Client: The target is an SRPBCC family protein: MKQKHTMHHSTIVDADPDTVWAEVRDPMKLVEIVSGDAVRNVGWAEGGTLERVPSRYDFTLVFCEGLVEQEVAGRNEVKRSSTYRAVAPTMGVDGYLATIRVRPITNDPDRSYFEWSRELAIADDADREVVDSIIAMMENQTDAVRDFFAPPKHRPTKPQSTKPQSTRR

The starting minibinder is: DLLEEIIKEITEELLELIKEGGGISPAAAEAIIIGLKYKVRKIHKKYTKFDLKDDKNRKKFKEKVRKALEEGIEKLRKRFRKKR

Backbone model:
Amino acid sequence: MKQKHTMHHSTIVDADPDTVWAEVRDPMKLVEIVSGDAVRNVGWAEGGTLERVPSRYDFTLVFCEGLVEQEVAGRNEVKRSSTYRAVAPTMGVDGYLATIRVRPITNDPDRSYFEWSRELAIADDADREVVDSIIAMMENQTDAVRDFFAPPKHRPTKPQSTKPQSTRR
Amino acid sequence: DLLEEIIKEITEELLELIKEGGGISPAAAEAIIIGLKYKVRKIHKKYTKFDLKDDKNRKKFKEKVRKALEEGIEKLRKRFRKKR
Repeated sequence: MKQKHTMHHSTIVDADPDTVWAEVRDPMKLVEIVSGDAVRNVGWAEGGTLERVPSRYDFTLVFCEGLVEQEVAGRNEVKRSSTYRAVAPTMGVDGYLATIRVRPITNDPDRSYFEWSRELAIADDADREVVDSIIAMMENQTDAVRDFFAPPKHRPTKPQSTKPQSTRR
Repeated sequence: DLLEEIIKEITEELLELIKEGGGISPAAAEAIIIGLKYKVRKIHKKYTKFDLKDDKNRKKFKEKVRKALEEGIEKLRKRFRKKR
């Protein structure tokens, strides 16, 4: 009998809630943000669209020739939450259901509180090392969202003269 | 045993490519490792425990794993070189 596992991750994101929501509400953008180098052929499936709920989408992992099939199951534009699920078991994970949410921070309109909650079951024949990698990936995906909105560390400044400050007392 | 050795070698090679490539996110790296581990396990399921006690079968298994993953590894090397 499979046990249900739940996970919750959160981070502060350096962008206002509408800016963050515009990216993460769209699975085409979210998959690229968190797994871009590992995935190919992200696309809507079976007549899915960003605006339709429910909507099917899929992608391919570069080493797995199989299709990962998912569905946006519900979305609340007022609360800035989106719930999605896997439509079939994948790599020893069954019953995958997840919700992302973007919340405002009181008195800090230029940043957001981003949450990612998941539930899943681990198949009896699942490889523990694969499952451990999946769990690590899920935590790292939240960090990837934070990093996507982080200011560039070495962004060029606008051209302007920099002069030594004189000290006057 | 043999499976664990091969997974370790592939994981180490991938981590070195990531360091040289200078920028795959940790989440993407884990997704790639998941795919590799899963693919190696599917190939391994085609062999019994007794099959892999024979040196010729172990060599054949290693060749199948390397050949099956060759395309994926080469795609990653091209991606990382392109990013530099």

Consultant: All structures and binding changes here are computed predictions, not laboratory measurements.

Client: What happens with the binder mutations L36R in helix 2 and K75N in helix 3?

Consultant: The predicted effect is strongly negative. L36 rests against the target's F63, while K75 sits near the like-charged target R40. The mutant has no reliable pose. Putting a charge against an aromatic patch is the likelier problem, but the two mutations are not separated.

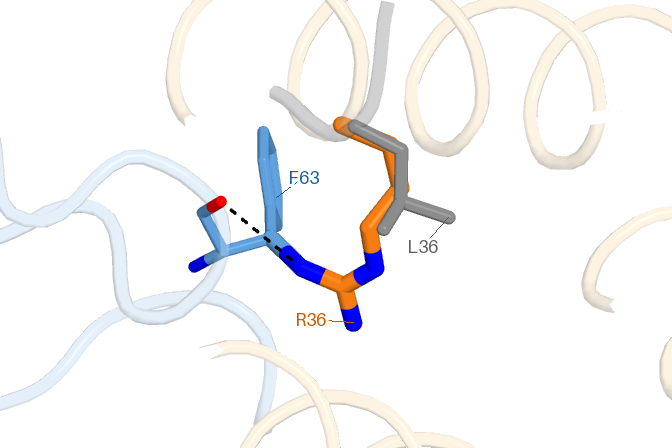
L36R beside target F63, with the old side chain gray, the new one orange and target residues blue. Here and below, any dashes link polar atoms that lie close in one sampled model; a bond that most other predictions lack is treated as absent in the text.

Client: How about I73P and K83E, both in helix 3?

Consultant: This mutant scores below the parent sequence, and its placement is uncertain. I73 normally touches target F63, and K83 forms a salt bridge with target D37. Proline may distort the helix, and glutamate may turn attraction into repulsion.

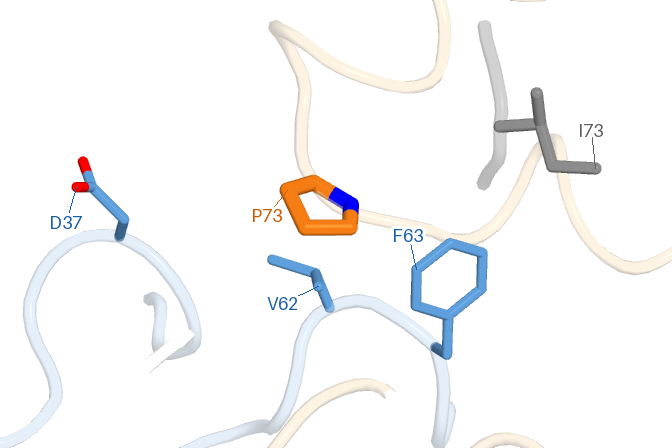
I73P overlaid on the parent's pose, with target D37, V62 and F63.

Client: And E4M in helix 1 with L76K in helix 3?

Consultant: They are predicted to diminish binding sharply, leaving no dependable pose. E4M removes a negative charge near the target's E129, which seems harmless. L76 lies against target F63, so I suspect that lysine suits this nonpolar contact poorly.

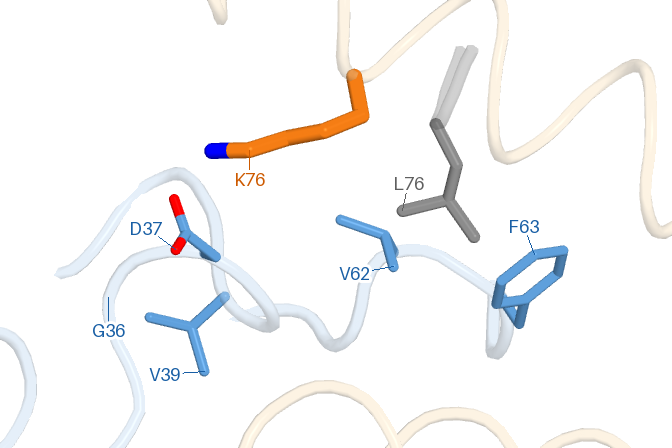
L76K overlaid on the parent's pose, near target D37, V62 and F63.

Client: What about I24M, in the loop before helix 2, with R79W in helix 3?

Consultant: The predicted effect is negative. Both original residues touch target D37, and R79 adds a salt bridge to it and hydrogen bonds to the target backbone at G36 and D37. The new contacts are uncertain, but tryptophan cannot replace that charge pairing, which may explain the loss.

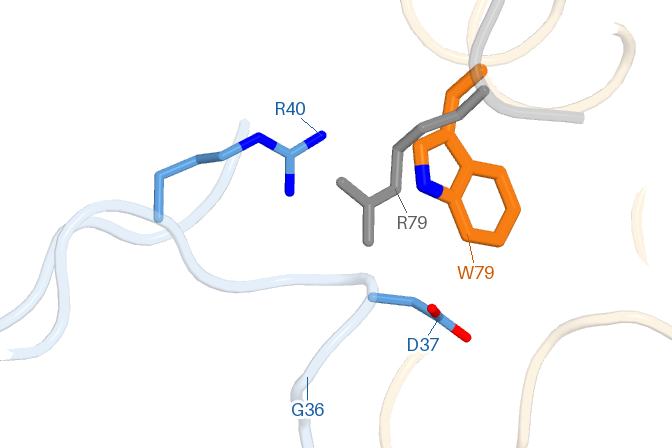
R79W with target G36, D37 and R40.

Client: Suppose helix 2 takes E30R and L36Q?

Consultant: That scores far below the parent sequence. E30 lies against target A136 and M137, and L36 against target F63, whereas the mutant cannot be placed with confidence. Either the charge reversal or a polar amide beside the aromatic ring could be responsible.

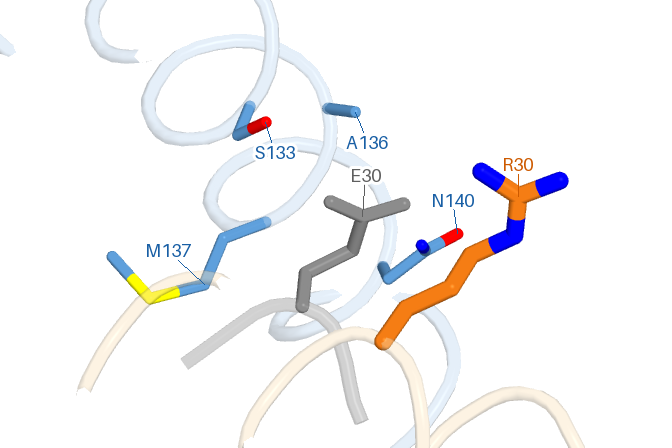
E30R overlaid on the parent's pose, with target S133, A136, M137 and N140.

Client: How do L36E and Y38V fare in the same helix?

Consultant: Predicted binding diminishes greatly, and no clear pose emerges. Y38 covers target C64 and M91, next to where L36 meets target F63. Valine may be too short to cover that surface, and glutamate too polar for it.

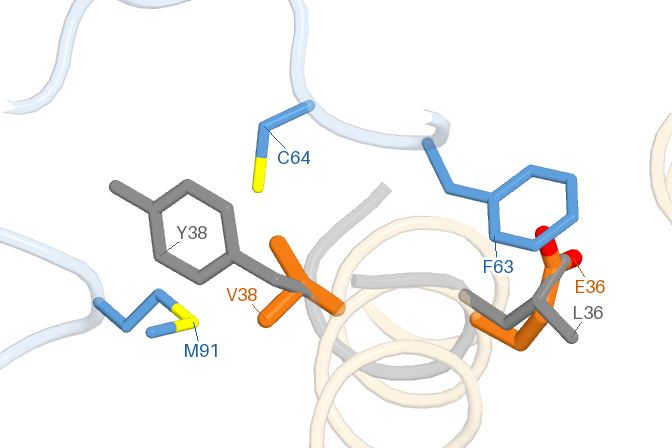
Y38V and L36E with target F63, C64 and M91.

Client: What do I33M and K39G do, also in helix 2?

Consultant: The predicted effect is neutral, so the parent sequence stays. I33 only grazes target S133, and methionine finds no lasting partner. K39 brushes target F63 and E65, and glycine brushes F63 and C64. Both positions seem peripheral, and new contacts elsewhere, including binder K75 with target V39 and V62, bring no net gain.

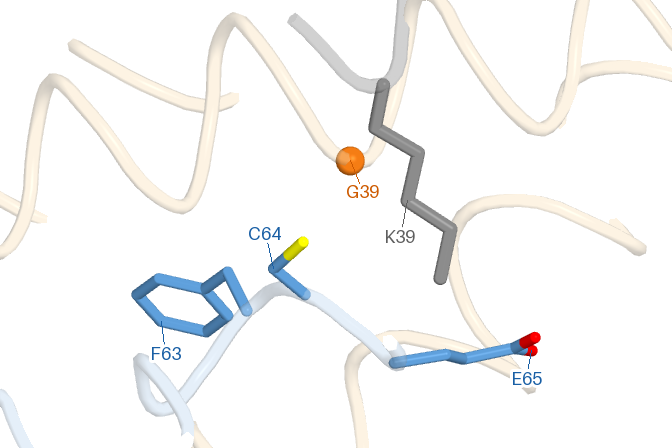
K39G with target F63, C64 and E65.

Client: And A31I alone, in helix 2?

Consultant: It scores about level with the parent sequence and is not kept. Alanine scarcely reaches target A38, L61 and M137, while isoleucine presses against them and target S35. Binder E30, meanwhile, loses target A136. There appears to be room here, but filling it brings no clear benefit.

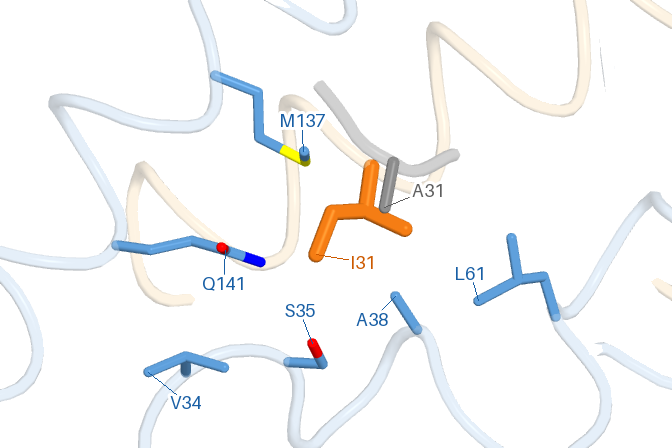
A31I among target S35, A38, L61 and M137.

Client: What about A28M, a turn earlier?

Consultant: This has a large negative predicted effect. A28 nestles against target S35, and with methionine the binder has no convincing placement. The helix probably approaches the target too closely here to fit a long side chain.

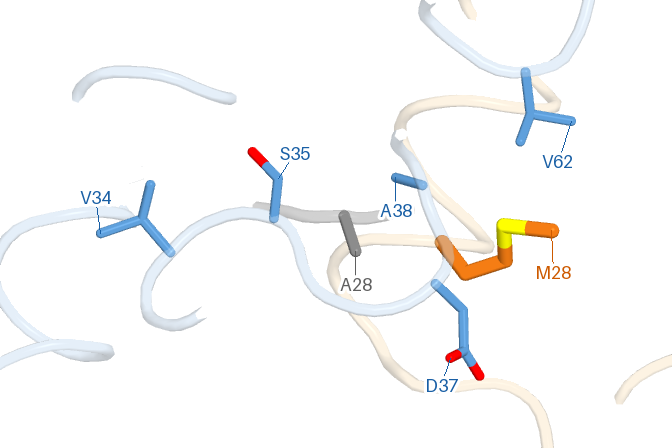
A28M with target V34, S35, D37 and A38.

Client: How does I34L, in the middle of helix 2, compare?

Consultant: It is predicted to boost binding, and the mutant becomes the parent sequence. Isoleucine contacts target M91, S133, I134 and M137. Leucine keeps these and also reaches target L61 and V130. Elsewhere, binder A31 gains target M137 and binder F80 gains target D37. Branching farther from the backbone seems to fit this largely hydrophobic pocket better.

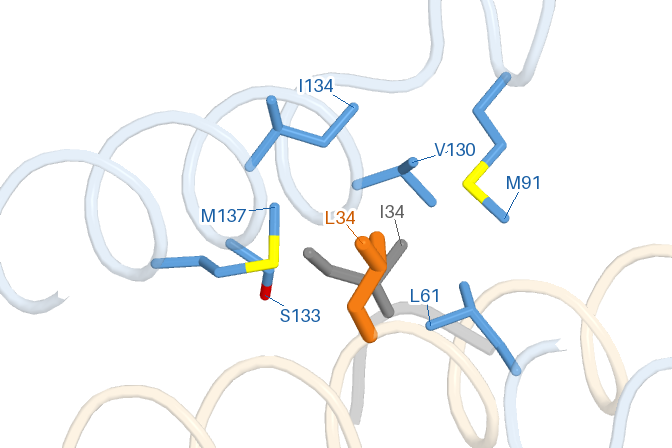
I34L among target L61, M91, V130, S133, I134 and M137.

Client: What does L36E do by itself on that parent?

Consultant: It scores far below the parent sequence. Leucine's contact with target F63 gives way to an uncertain pose. This time the mutation is isolated, supporting the idea that a carboxylate is costly against that nonpolar ring.

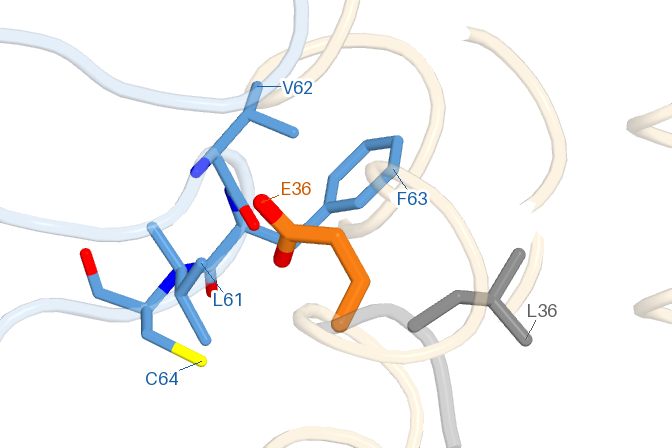
L36E overlaid on the parent's pose, with target L61, V62, F63 and C64.

Client: And I24V in the loop with P26Q at the start of helix 2?

Consultant: The predicted effect is positive, and both are carried forward. Valine still touches target D37, and glutamine, like proline, touches target N140. Binder I32 gains contact with D37, while binder K37 loses a salt bridge to target E129. These contacts do not explain the gain or show which mutation matters.

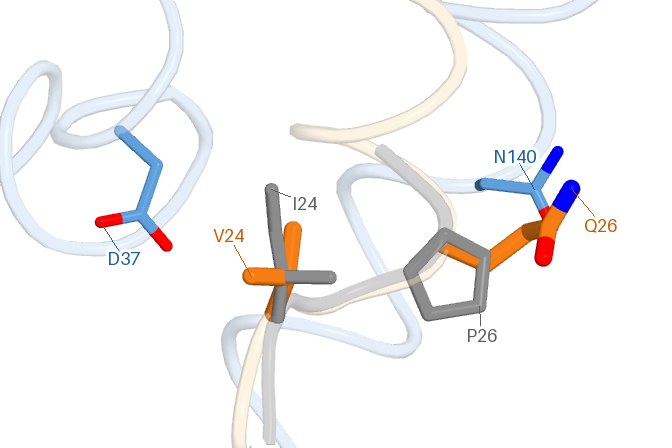
P26Q and I24V with target D37 and N140.

Client: What about Y38W in helix 2 with L69A in helix 3?

Consultant: Predicted binding is essentially unchanged, and neither is kept. Tryptophan retains tyrosine's contacts with target M91 and V130 and adds C64, while alanine nearly gives up leucine's contact with target F63. Binder K39 trades its salt bridge with target E65 for contact with F63. Gains and losses may cancel.

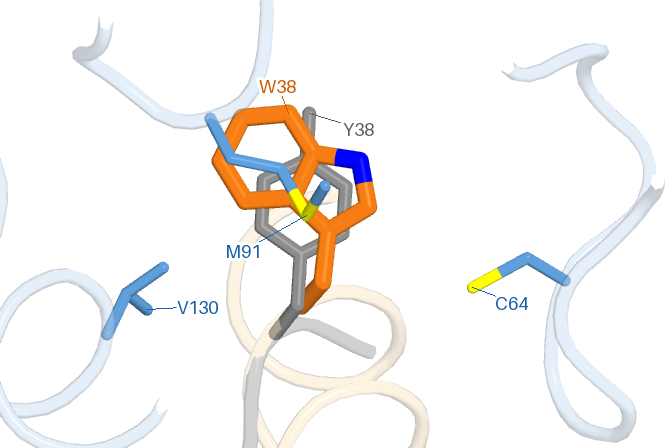
Y38W with target C64, M91 and V130.

Client: How do E30D and I32L in helix 2 turn out?

Consultant: This mutant scores above the parent sequence and replaces it. The shorter aspartate leaves target A136, keeps M137 and gains a hydrogen bond to N140. Leucine holds on to target A38 and F63 but leaves D37. Binder L76 and F80 also lose target contacts. The new hydrogen bond may help, though neither mutation can be credited alone.

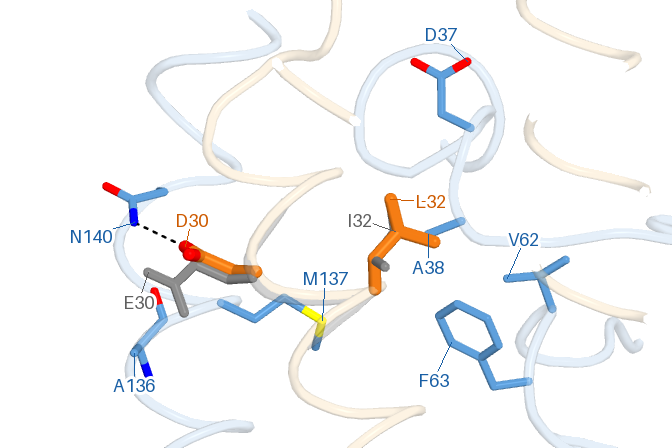
I32L and E30D with target D37, A38, F63, A136, M137 and N140.

Client: Suppose that helix now takes D30V and L36F?

Consultant: The pair is predicted to diminish binding severely, with no trustworthy pose. Valine cannot make the hydrogen bond from D30 to target N140. Phenylalanine is nonpolar like L36 but may be too bulky beside target F63. Either could account for the drop.

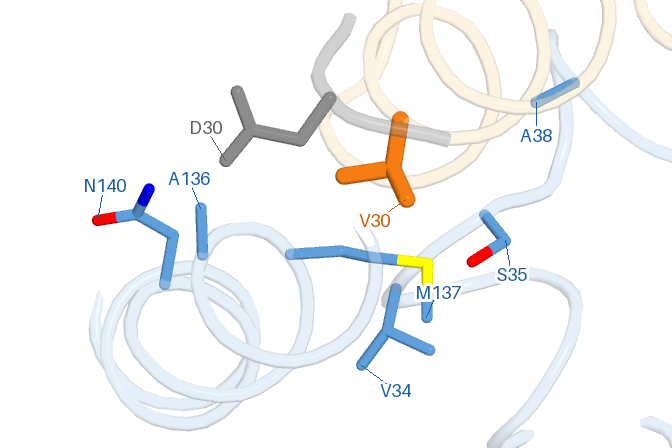
D30V overlaid on the parent's pose, near target A136, M137 and N140.

Client: What about A27S, early in helix 2?

Consultant: It scores on a par with the parent sequence, which stays. Serine keeps alanine's contacts with target N140 and Q141 and adds a hydrogen bond to the backbone of target V34. That bond may only repay the cost of taking the hydroxyl out of water.

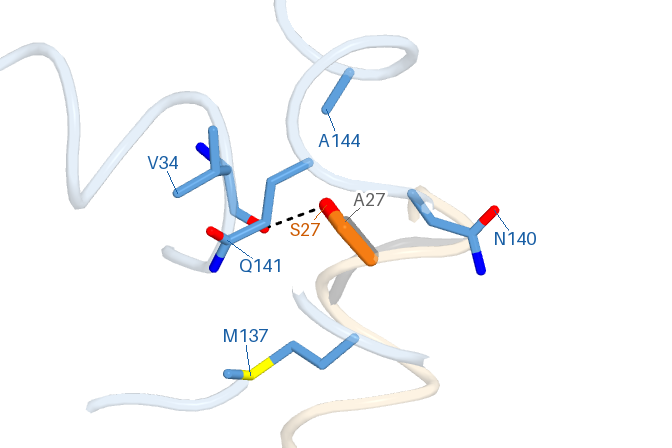
A27S with target V34, N140 and Q141.

Client: And F80N in helix 3?

Consultant: Its predicted effect is negative. F80 has no stable target contact in this parent, and asparagine just skims target D37. Elsewhere, binder A28 loses its backbone hydrogen bond to target V34, and binder R41 and I73 lose contact with target E129 and F63 respectively, although binder L32 and L76 gain contacts. Phenylalanine may act indirectly, by keeping the binder's helices in position.

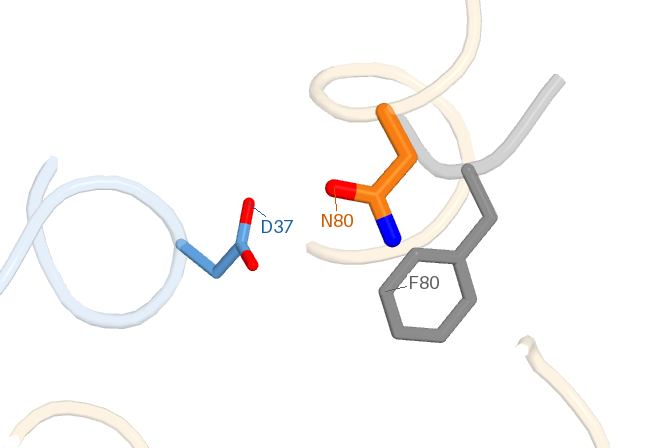
F80N with target D37.

Client: Which design comes out best overall?

Consultant: The one carrying I24V, P26Q, E30D, I32L and I34L, which scores far above the start and has a confidently predicted interface: DLLEEIIKEITEELLELIKEGGGVSQAAADALILGLKYKVRKIHKKYTKFDLKDDKNRKKFKEKVRKALEEGIEKLRKRFRKKR

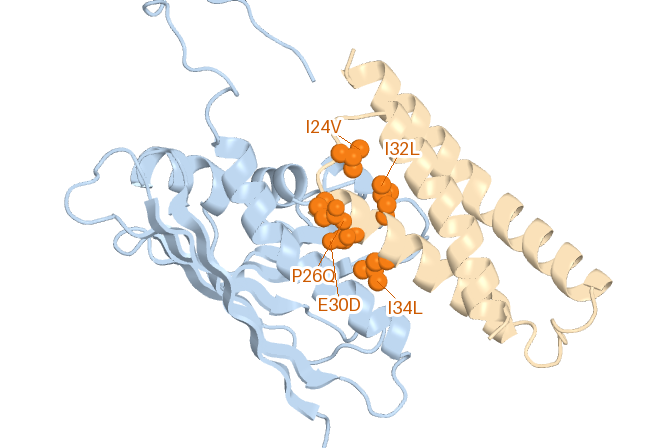
The final complex, with the target pale blue, the binder pale orange and side chains that differ from the start as orange spheres.

Client: So what does this target want from a binder?

Consultant: The predictions favor a closely fitted, mostly nonpolar face on helix 2. Leucine at binder position 34 suits the pocket around target L61, M91, I134 and M137. Binder L14, L32, L36, L69 and I73 surround target F63 with aliphatic side chains, and an aromatic residue at binder position 38 covers target M91 and V130.

Polar contacts border that core. Binder D30 and K37 hydrogen bond to target N140 and S133 respectively. Binder R41 pairs with target D127, K39 with target E65, and R79 and K83 with target D37. V24 with Q26, and D30 with L32, are favored as pairs on the binder.

The predictions disfavor a long side chain at binder position 28, charge at 36 and asparagine in place of F80. With less certainty, since those mutations come paired, they also disfavor proline at 73, lysine at 76 and removing the positive charges facing target D37. Extra contacts at binder positions 27 and 31 are tolerated but bring no clear predicted gain.